# A Helical Minibinder for a Bacterial DUF3303 Protein

The starting design was a 77-residue minibinder that laid its second and third helices against a bacterial DUF3303 domain-containing protein. No assay was run, so every structure and every effect on binding described here is a model's prediction.

Target sequence: MNMLYMVTWTLYPETFDEALQYFSQMTVEDDREQLGDAVTLVGRWNDLVSRTGVAILESDDLSAVNAFCLQWQNVCDLTITPVMNDEEVRALGRARPTPPSD

Starting binder sequence: SEEEEEELEELARRLVEAVERPFEEIDETGESPREVFRRAVRAIFELGLSFKHLKGIHRAVFEALRLARERYRELAQ

This is the structural model for those sequences.
């Protein structure tokens, strides 16, 4: 079963312009090559003013998620956080025990 | 092909130079470790853009960035 990971990053100021230029020349196929076969990019959003961003990755292989993120570690700080979609959250909530009425 | 192999060899030489030369020049230029690192990163990215259609180019570029950061860390502490 595939997991969802939220990756957030902050680009270092010292290399921001160069990283942006390089990323601007990359294609969707370049993204796929970096991600590898085991990781799917669900969506990616960038806040260029703050030099931050967030991506949702889908994978059943946490090592592959880490391998992708480590490619970028020299130009940004990244955090990988496992997350749940709405249906997963709702299913968890339905399965929880009823709170005591005392 | 022979052309792709020659380009890959040239890329490898230039990536090694881009990682090493800025740090070797630091005493001559008076740059801070941060300035040297930034110049190395710029050179590495520019090489990646120049060879962007070569197979494995992104892996090579990001490996070079990793090496440049190791050099930077040694200078900073």
């Amino acid at each position: 079963m595939n997991m969802l990971y939220m990756v957030t990053w902050t680009l270092y100021p010292e290399t921001f312009d160069e990283a942006l230029q390089y990323f601007s020349q990359m294609t969707v196929e370049d993204d796929r090559e970096q991600l590898g076969d085991a990781v799917t990019l669900v969506g990616r959003w960038n806040d260029l003013v703050s030099r931050t961003g967030v991506a949702i990755l889908e994978s059943d292989d946490l090592s592959a998620v880490n391998a992708f993120c480590l490619q970028w570690q020299n130009v940004c700080d990244l955090t990988i956080t496992p997350v749940m979609n709405d249906e997963e959250v709702r299913a968890l909530g339905r399965a929880r025990p009823t709170p005591p009425s005392d | 092909s022979e052309e792709e192999e020659e380009e890959l060899e040239e890329l490898a030489r230039r990536l090694v130079e881009a990682v090493e030369r800025p740090f070797e020049e630091i005493d001559e230029t008076g740059e801070s470790p941060r300035e040297v690192f930034r110049r190395a990163v710029r050179a590495i990215f520019e090489l990646g853009l120049s060879f962007k259609h070569l197979k494995g180019i992104h892996r090579a570029v990001f490996e070079a960035l990793r090496l440049a950061r190791e050099r930077y860390r040694e200078l900073a502490q």

Binder helix 2 ran along the target from Glu14 to Gln25, presenting Arg34, Arg38, Val41, Arg42, Phe45 and Leu49. From helix 3, His58, Val61 and Phe62 gathered around the target's Tyr22, while Arg69 reached the target loop at Asn74. Each candidate was made from the best design so far, called the parent, and compared with it.

## Across both contact helices

Candidate 1 changed binder Leu49 to Lys, Phe62 to Tyr and Arg69 to Tyr. Leu49 had rested against target Gln21, Tyr22 and Gln25, Phe62 against Tyr22, Gln71 and Trp72, and Arg69 against Asn74. The calculation disfavored the combination. No reliable bound arrangement emerged. Adding a charge and a hydroxyl at two nonpolar contacts may have been costly, but no single replacement could be blamed.

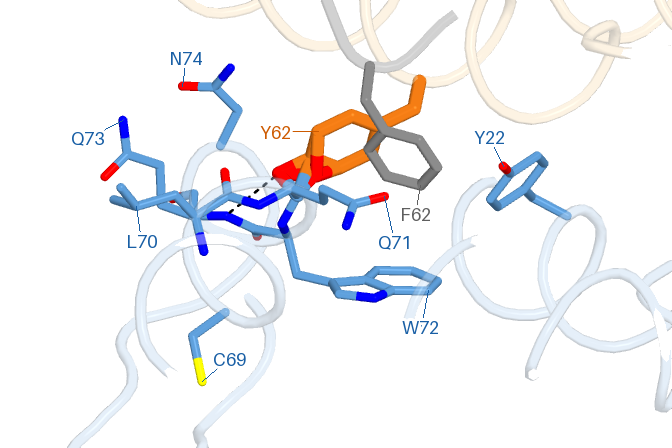
Phe62 to Tyr near target Tyr22, Gln71 and Trp72, with the old side chain gray, the new one orange and target residues blue. The close-ups each come from a single predicted structure, whose polar contacts are dashed; the description keeps to bonds found in a majority of the models.

Candidate 2 changed binder Arg42 to Asn, Leu65 to Phe and Arg66 to Phe. Arg42 had formed a salt bridge with target Glu18, and the other two only grazed Asn74. By the model, this candidate was less likely to bind. Its placement was uncertain. The short, neutral Asn could not have kept the salt bridge, although the new rings might also have fitted poorly beside the polar loop.

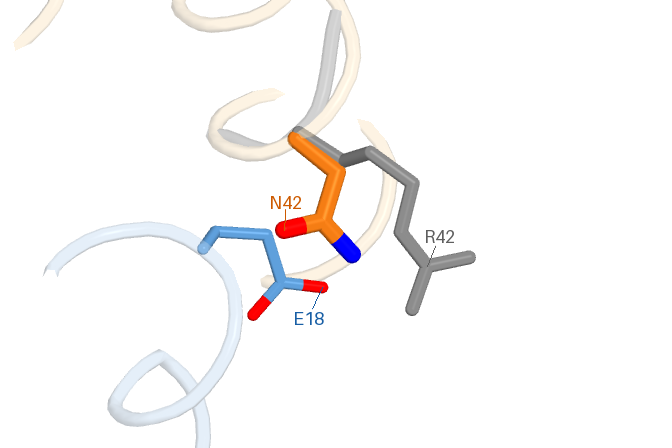
Arg42 to Asn beside target Glu18, with the candidate laid onto the parent's pose.

In candidate 3, the binder replacements were Phe37 to Pro, Arg38 to Asp and Gly56 to Gln. Arg38 had lain against target Glu14, while Phe37 brushed Asn74 and Gly56 brushed Glu33. The set was predicted to be harmful. The model found no convincing complex. Proline lacks the backbone hydrogen that a helix needs, and Asp would bring negative charge toward Glu14, so either could have contributed.

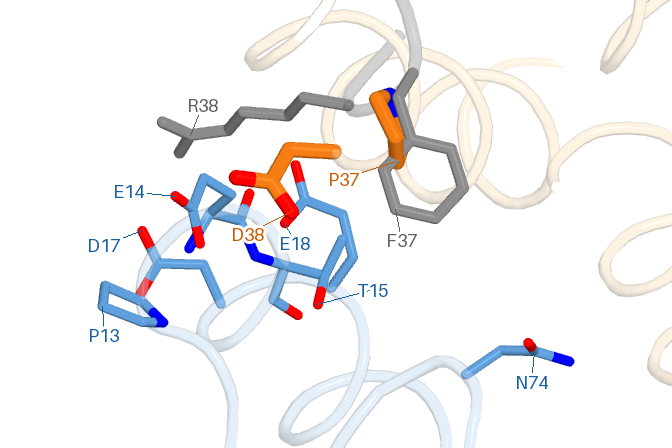
Arg38 to Asp and Phe37 to Pro, laid onto the parent's pose near target Glu14, Thr15 and Asn74.

## The Glu14 loop and the Trp72 patch

Candidate 4 combined binder Arg38 to Tyr, Phe62 to Gln and Arg66 to Asn. The old residues had met target Glu14, the patch of Tyr22, Gln71 and Trp72, and the fringe of Asn74, respectively. Together the replacements were predicted to be harmless but no real help, and the parent was retained. Tyr38 spread across target Tyr12, Glu14 and Thr15. However, Gln62 kept only Gln71, Asn66 had no steady partner, and binder Arg69 lost Asn74. A gain on one helix may have canceled losses on the other.

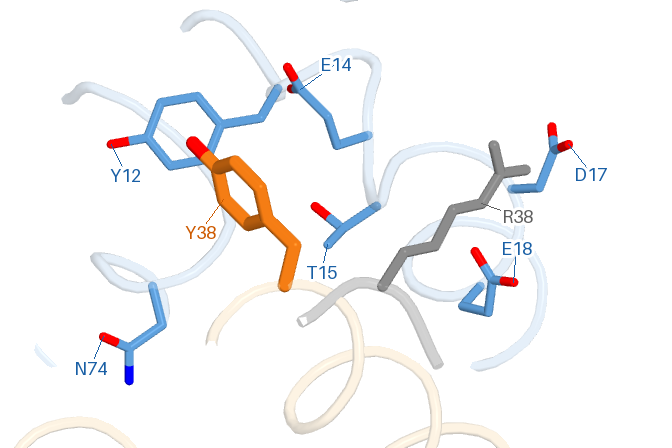
Arg38 to Tyr beside target Tyr12, Glu14 and Thr15.

Candidate 5 changed only binder Phe62 to Asn, replacing the ring that lay against target Tyr22, Gln71 and Trp72. It was less likely to bind, by the model, and could not be placed with confidence. A short amide probably covered too little of this partly aromatic patch. Even the longer Gln had reached only part of it.

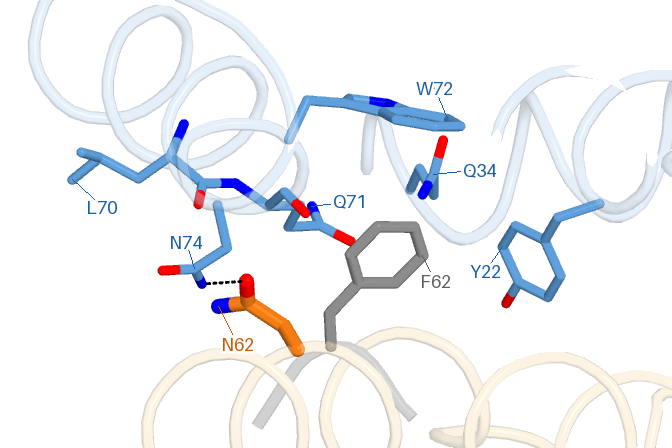
Phe62 to Asn near target Tyr22, Gln71 and Trp72.

Candidate 6 changed only binder Arg38 to Tyr, at the contact with target Glu14. The calculation favored it, and it became the parent. The ring again met Tyr12, Glu14 and Thr15, and this broader coverage of the loop was a plausible source of the gain. The result also suggested that the other replacements in candidate 4 had together offset a benefit.

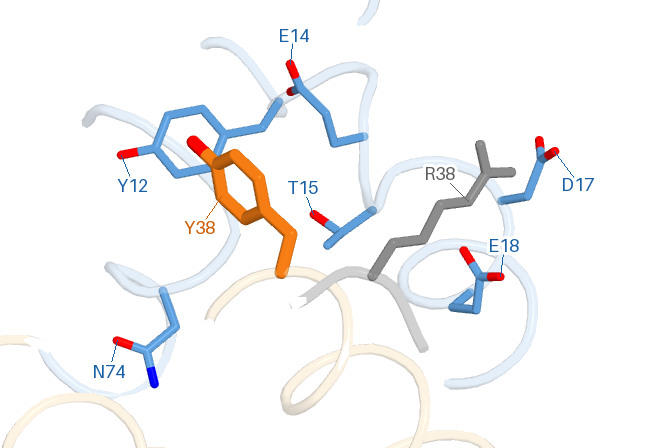
Arg38 to Tyr on its own, against target Tyr12, Glu14 and Thr15.

Candidate 7 made the replacement of binder Phe62 to Asn in the new parent, where the ring touched target Gln34, Gln71 and Trp72. This was predicted to be very harmful. Once more there was no dependable pose, so Tyr38 apparently could not make up for the missing nonpolar surface on helix 3.

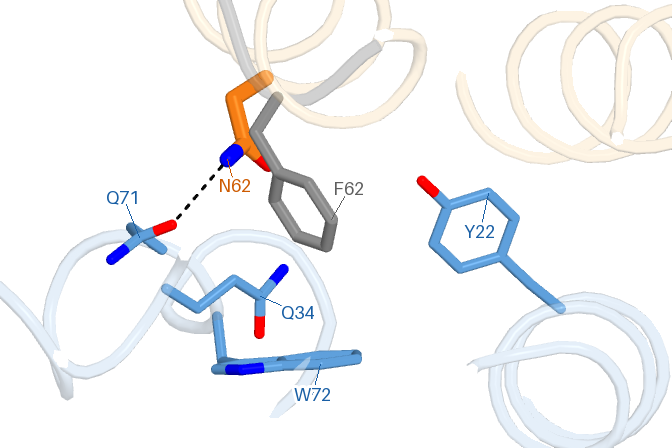
Phe62 to Asn in the Tyr38 background, near target Gln34, Gln71 and Trp72.

## Around Tyr22 and Glu18

Candidate 8 changed binder His58 to Ile. The histidine had hydrogen-bonded to target Tyr22 and Asp30 and also leaned on Met26. The model judged the candidate less likely to bind and left its position unresolved. Ile has no polar side-chain atoms, so the loss of those hydrogen bonds was the likely cause.

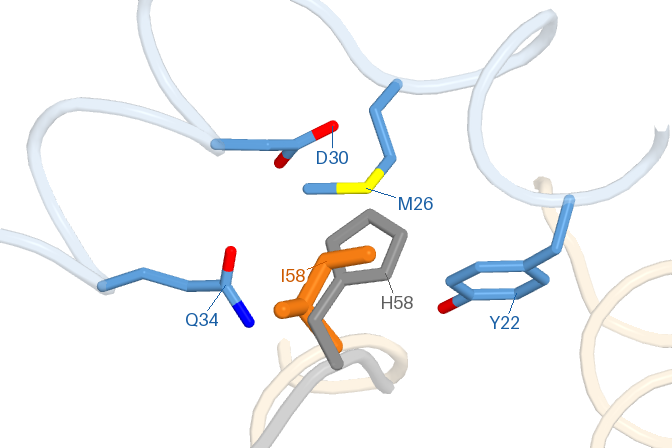
His58 to Ile among target Tyr22, Met26 and Asp30.

In candidate 9, the replacement was binder Ile57 to Tyr, at a position that only just reached target Tyr22. It was disfavored by the calculation. The new ring did settle against Tyr22, so the contacts did not explain the result.

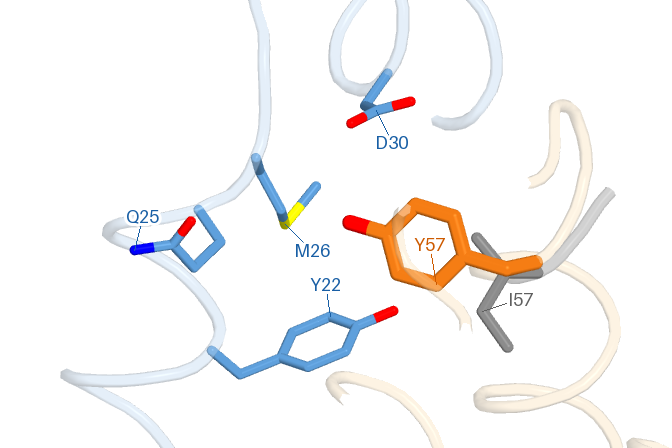
Ile57 to Tyr near target Tyr22, Gln25 and Met26.

Candidate 10 changed binder Arg42 to Met. In this parent, the arginine lay against target Glu18 and donated a hydrogen bond to the backbone of Glu14. The replacement was predicted to be harmful, and no trustworthy complex was obtained. Met retains much of the length of Arg but neither its charge nor its hydrogen-bond donors. Read alongside the Asn in candidate 2, this suggested that the acidic surface called for both reach and a positive, polar tip.

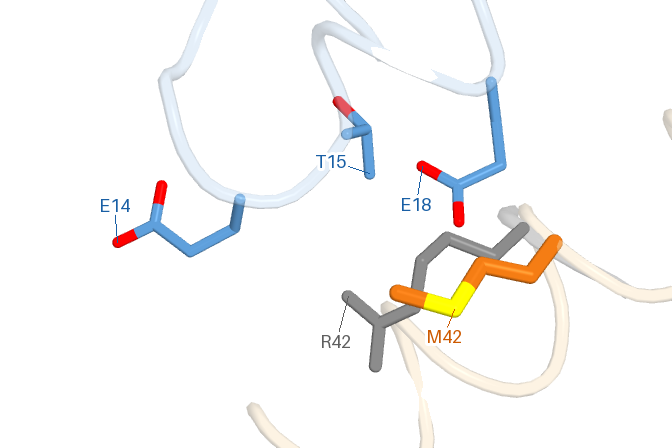
Arg42 to Met near target Glu14, Thr15 and Glu18.

Candidate 11 brought together binder Ile57 to Tyr, Leu65 to Met and Arg66 to Asn. Ile57 had skimmed target Tyr22, Leu65 had made a backbone hydrogen bond to Asn74, and Arg66 had grazed Asn74. By the model, the candidate was more likely to bind, and all three replacements were carried forward. Tyr57 rested on Tyr22, Met65 lay against Asn74, and Asn66 lightly touched Gln73 and Asn74, while binder Phe62 lost Gln34. Since Tyr57 alone had been disfavored, the gain presumably depended on one or both of the other replacements, or on the combination.

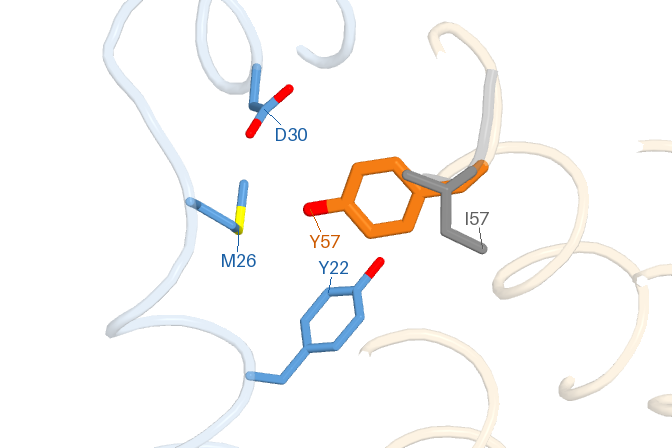
Ile57 to Tyr near target Tyr22, Met26 and Asp30.

## Along the target helix from Glu18 to Gln25

Candidate 12 changed binder Tyr38 to Arg, Phe45 to Leu and His58 to Pro. Tyr38 had covered the target's Glu14 loop, Phe45 had touched Glu18, Ala19, Tyr22 and Val75, and His58 had hydrogen-bonded to Tyr22 and Asp30. The calculation strongly disfavored the set. It yielded no settled binding mode. The candidate undid an earlier gain and put a proline into helix 3 in place of a hydrogen-bonding residue, so the effect of Leu45 could not be read from it.

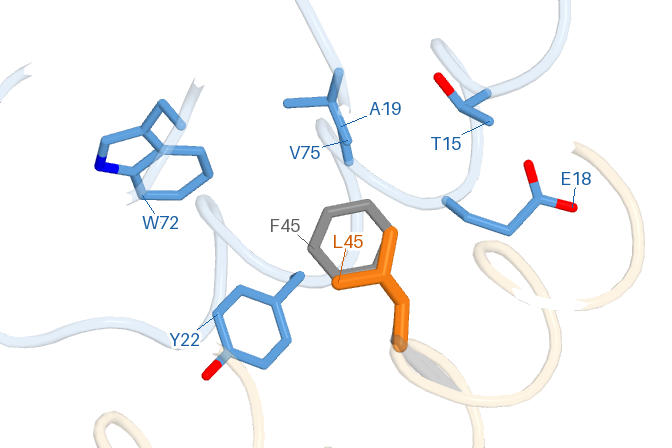
Phe45 to Leu, laid onto the parent's pose near target Glu18, Ala19, Tyr22 and Val75.

Candidate 13 changed only binder Phe45 to Leu, at the contact with target Glu18, Ala19, Tyr22 and Val75. It was much more likely to bind, by the model, and became the parent. Leu45 gave up Val75 and kept the rest. The contacts alone did not account for so large a gain, though a smaller nonpolar side chain may have let the helices seat more comfortably. The penalty in candidate 12 therefore probably came from its other replacements.

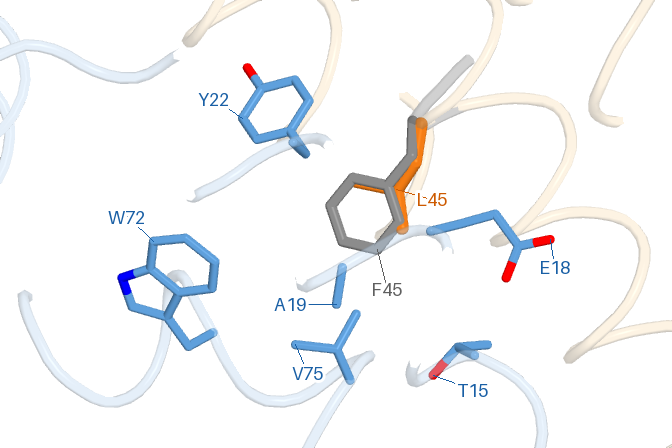
Phe45 to Leu on its own, near target Glu18, Ala19, Tyr22 and Val75.

Candidate 14 changed binder Leu49 to Val, where the leucine lay across target Gln21, Tyr22 and Gln25. The predicted harm was large, and the model could no longer place the binder reliably. Val is shorter and branches next to the backbone, so it probably reached less far and suited the helix less well.

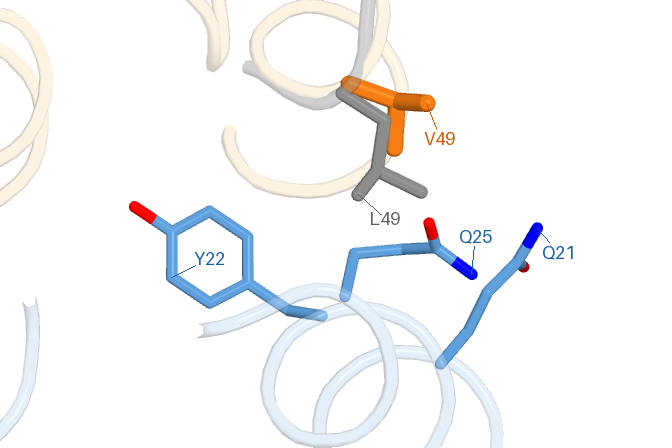
Leu49 to Val, laid onto the parent's pose beside target Gln21, Tyr22 and Gln25.

## The Asn74 and Glu14 loops

In candidate 15, the replacement was binder Arg69 to Ser. The arginine had lain along target Gln73 and Asn74 and hydrogen-bonded to the latter. The calculation disfavored the change. Ser69 scarcely reached Asn74, and binder Phe62 lost Tyr22, although Met65 gained a backbone hydrogen bond to Asn74. Serine was probably too short to hold this edge of the interface.

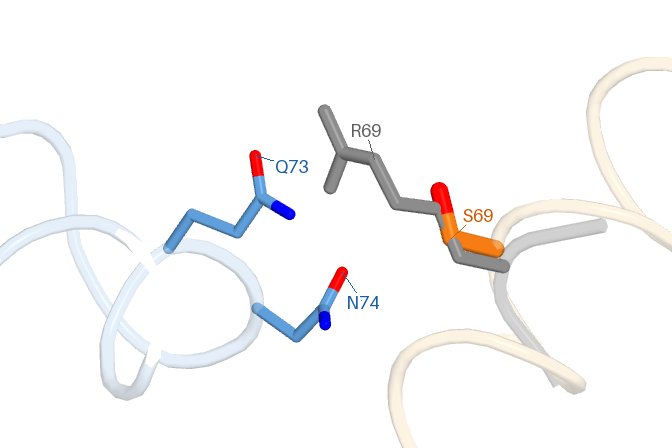
Arg69 to Ser beside target Gln73 and Asn74.

Candidate 16 changed binder Tyr38 to Leu, at the contact with target Tyr12, Glu14 and Thr15. The model found it far less likely to bind. Leu38 touched the same residues, but the interface shifted elsewhere. Binder His58 lost its hydrogen bond to Tyr22 and its contact with Met26, bonding to Glu33 instead, and Asn66 lost a hydrogen bond it had made to Asn74 in the parent. The broad tyrosine ring may thus have helped to set the angle of the whole binder.

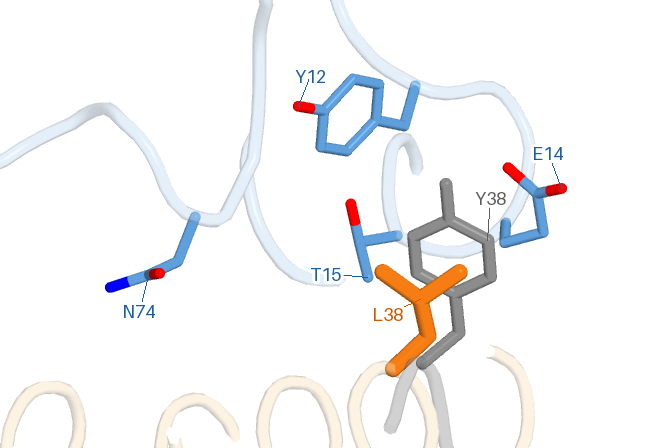
Tyr38 to Leu against target Tyr12, Glu14 and Thr15.

Candidate 17 changed binder Met65 to Leu, restoring the starting residue where the methionine lay against target Asn74. The replacement was predicted to be harmful. Leu65 still touched Asn74 and added a backbone hydrogen bond, so the contacts offered no explanation. The unbranched, flexible Met may simply have fitted the loop better, which would be consistent with a share in the gain of candidate 11.

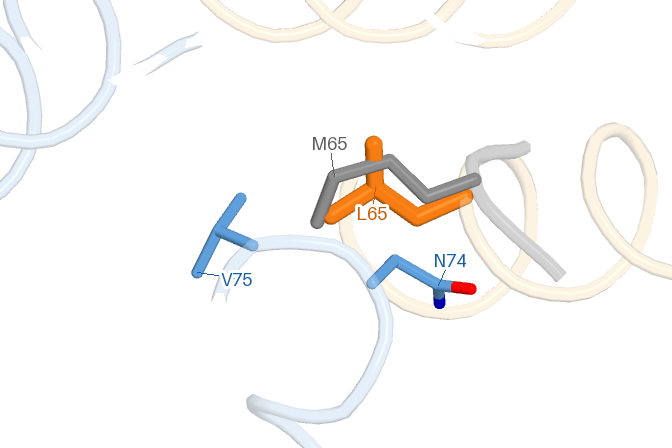
Met65 to Leu near target Asn74 and Val75.

## The resulting interface

The best design was candidate 13, which carried Tyr38, Leu45, Tyr57, Met65 and Asn66. By the model, it was far more likely to bind than the starting design, and its interface was predicted with confidence.

Final binder sequence: SEEEEEELEELARRLVEAVERPFEEIDETGESPREVFYRAVRAILELGLSFKHLKGYHRAVFEAMNLARERYRELAQ

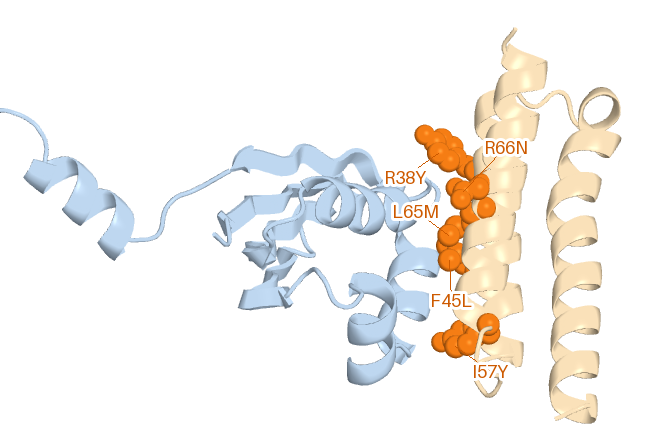
The final complex, with the target pale blue, the binder pale orange and the side chains that differ from the start as orange spheres.

## What the predictions favored

At the center, the predictions favored nonpolar side chains of the right size around target Tyr22: Leu rather than Phe at binder position 45, Leu rather than Val at 49, and Phe at 62, reaching across to Gln71 and Trp72. Beside them, binder His58 supplied hydrogen bonds to target Tyr22 and Asp30.

On the target's Glu14 loop, the calculation preferred Tyr at binder position 38 to Arg or Leu, with Arg42 spanning Glu18 and the Glu14 backbone. At the Asn74 loop, it preferred flexible Met at binder position 65 and long, hydrogen-bonding Arg at 69. Binder Tyr57 and Asn66 were favored only as part of a combination.

The predictions argued against shortening binder positions 49, 62 and 69, and against nonpolar replacements for Arg42 or His58. Proline in the contact helices and an acid facing target Glu14 also appeared unwise, although both were tried only alongside other changes.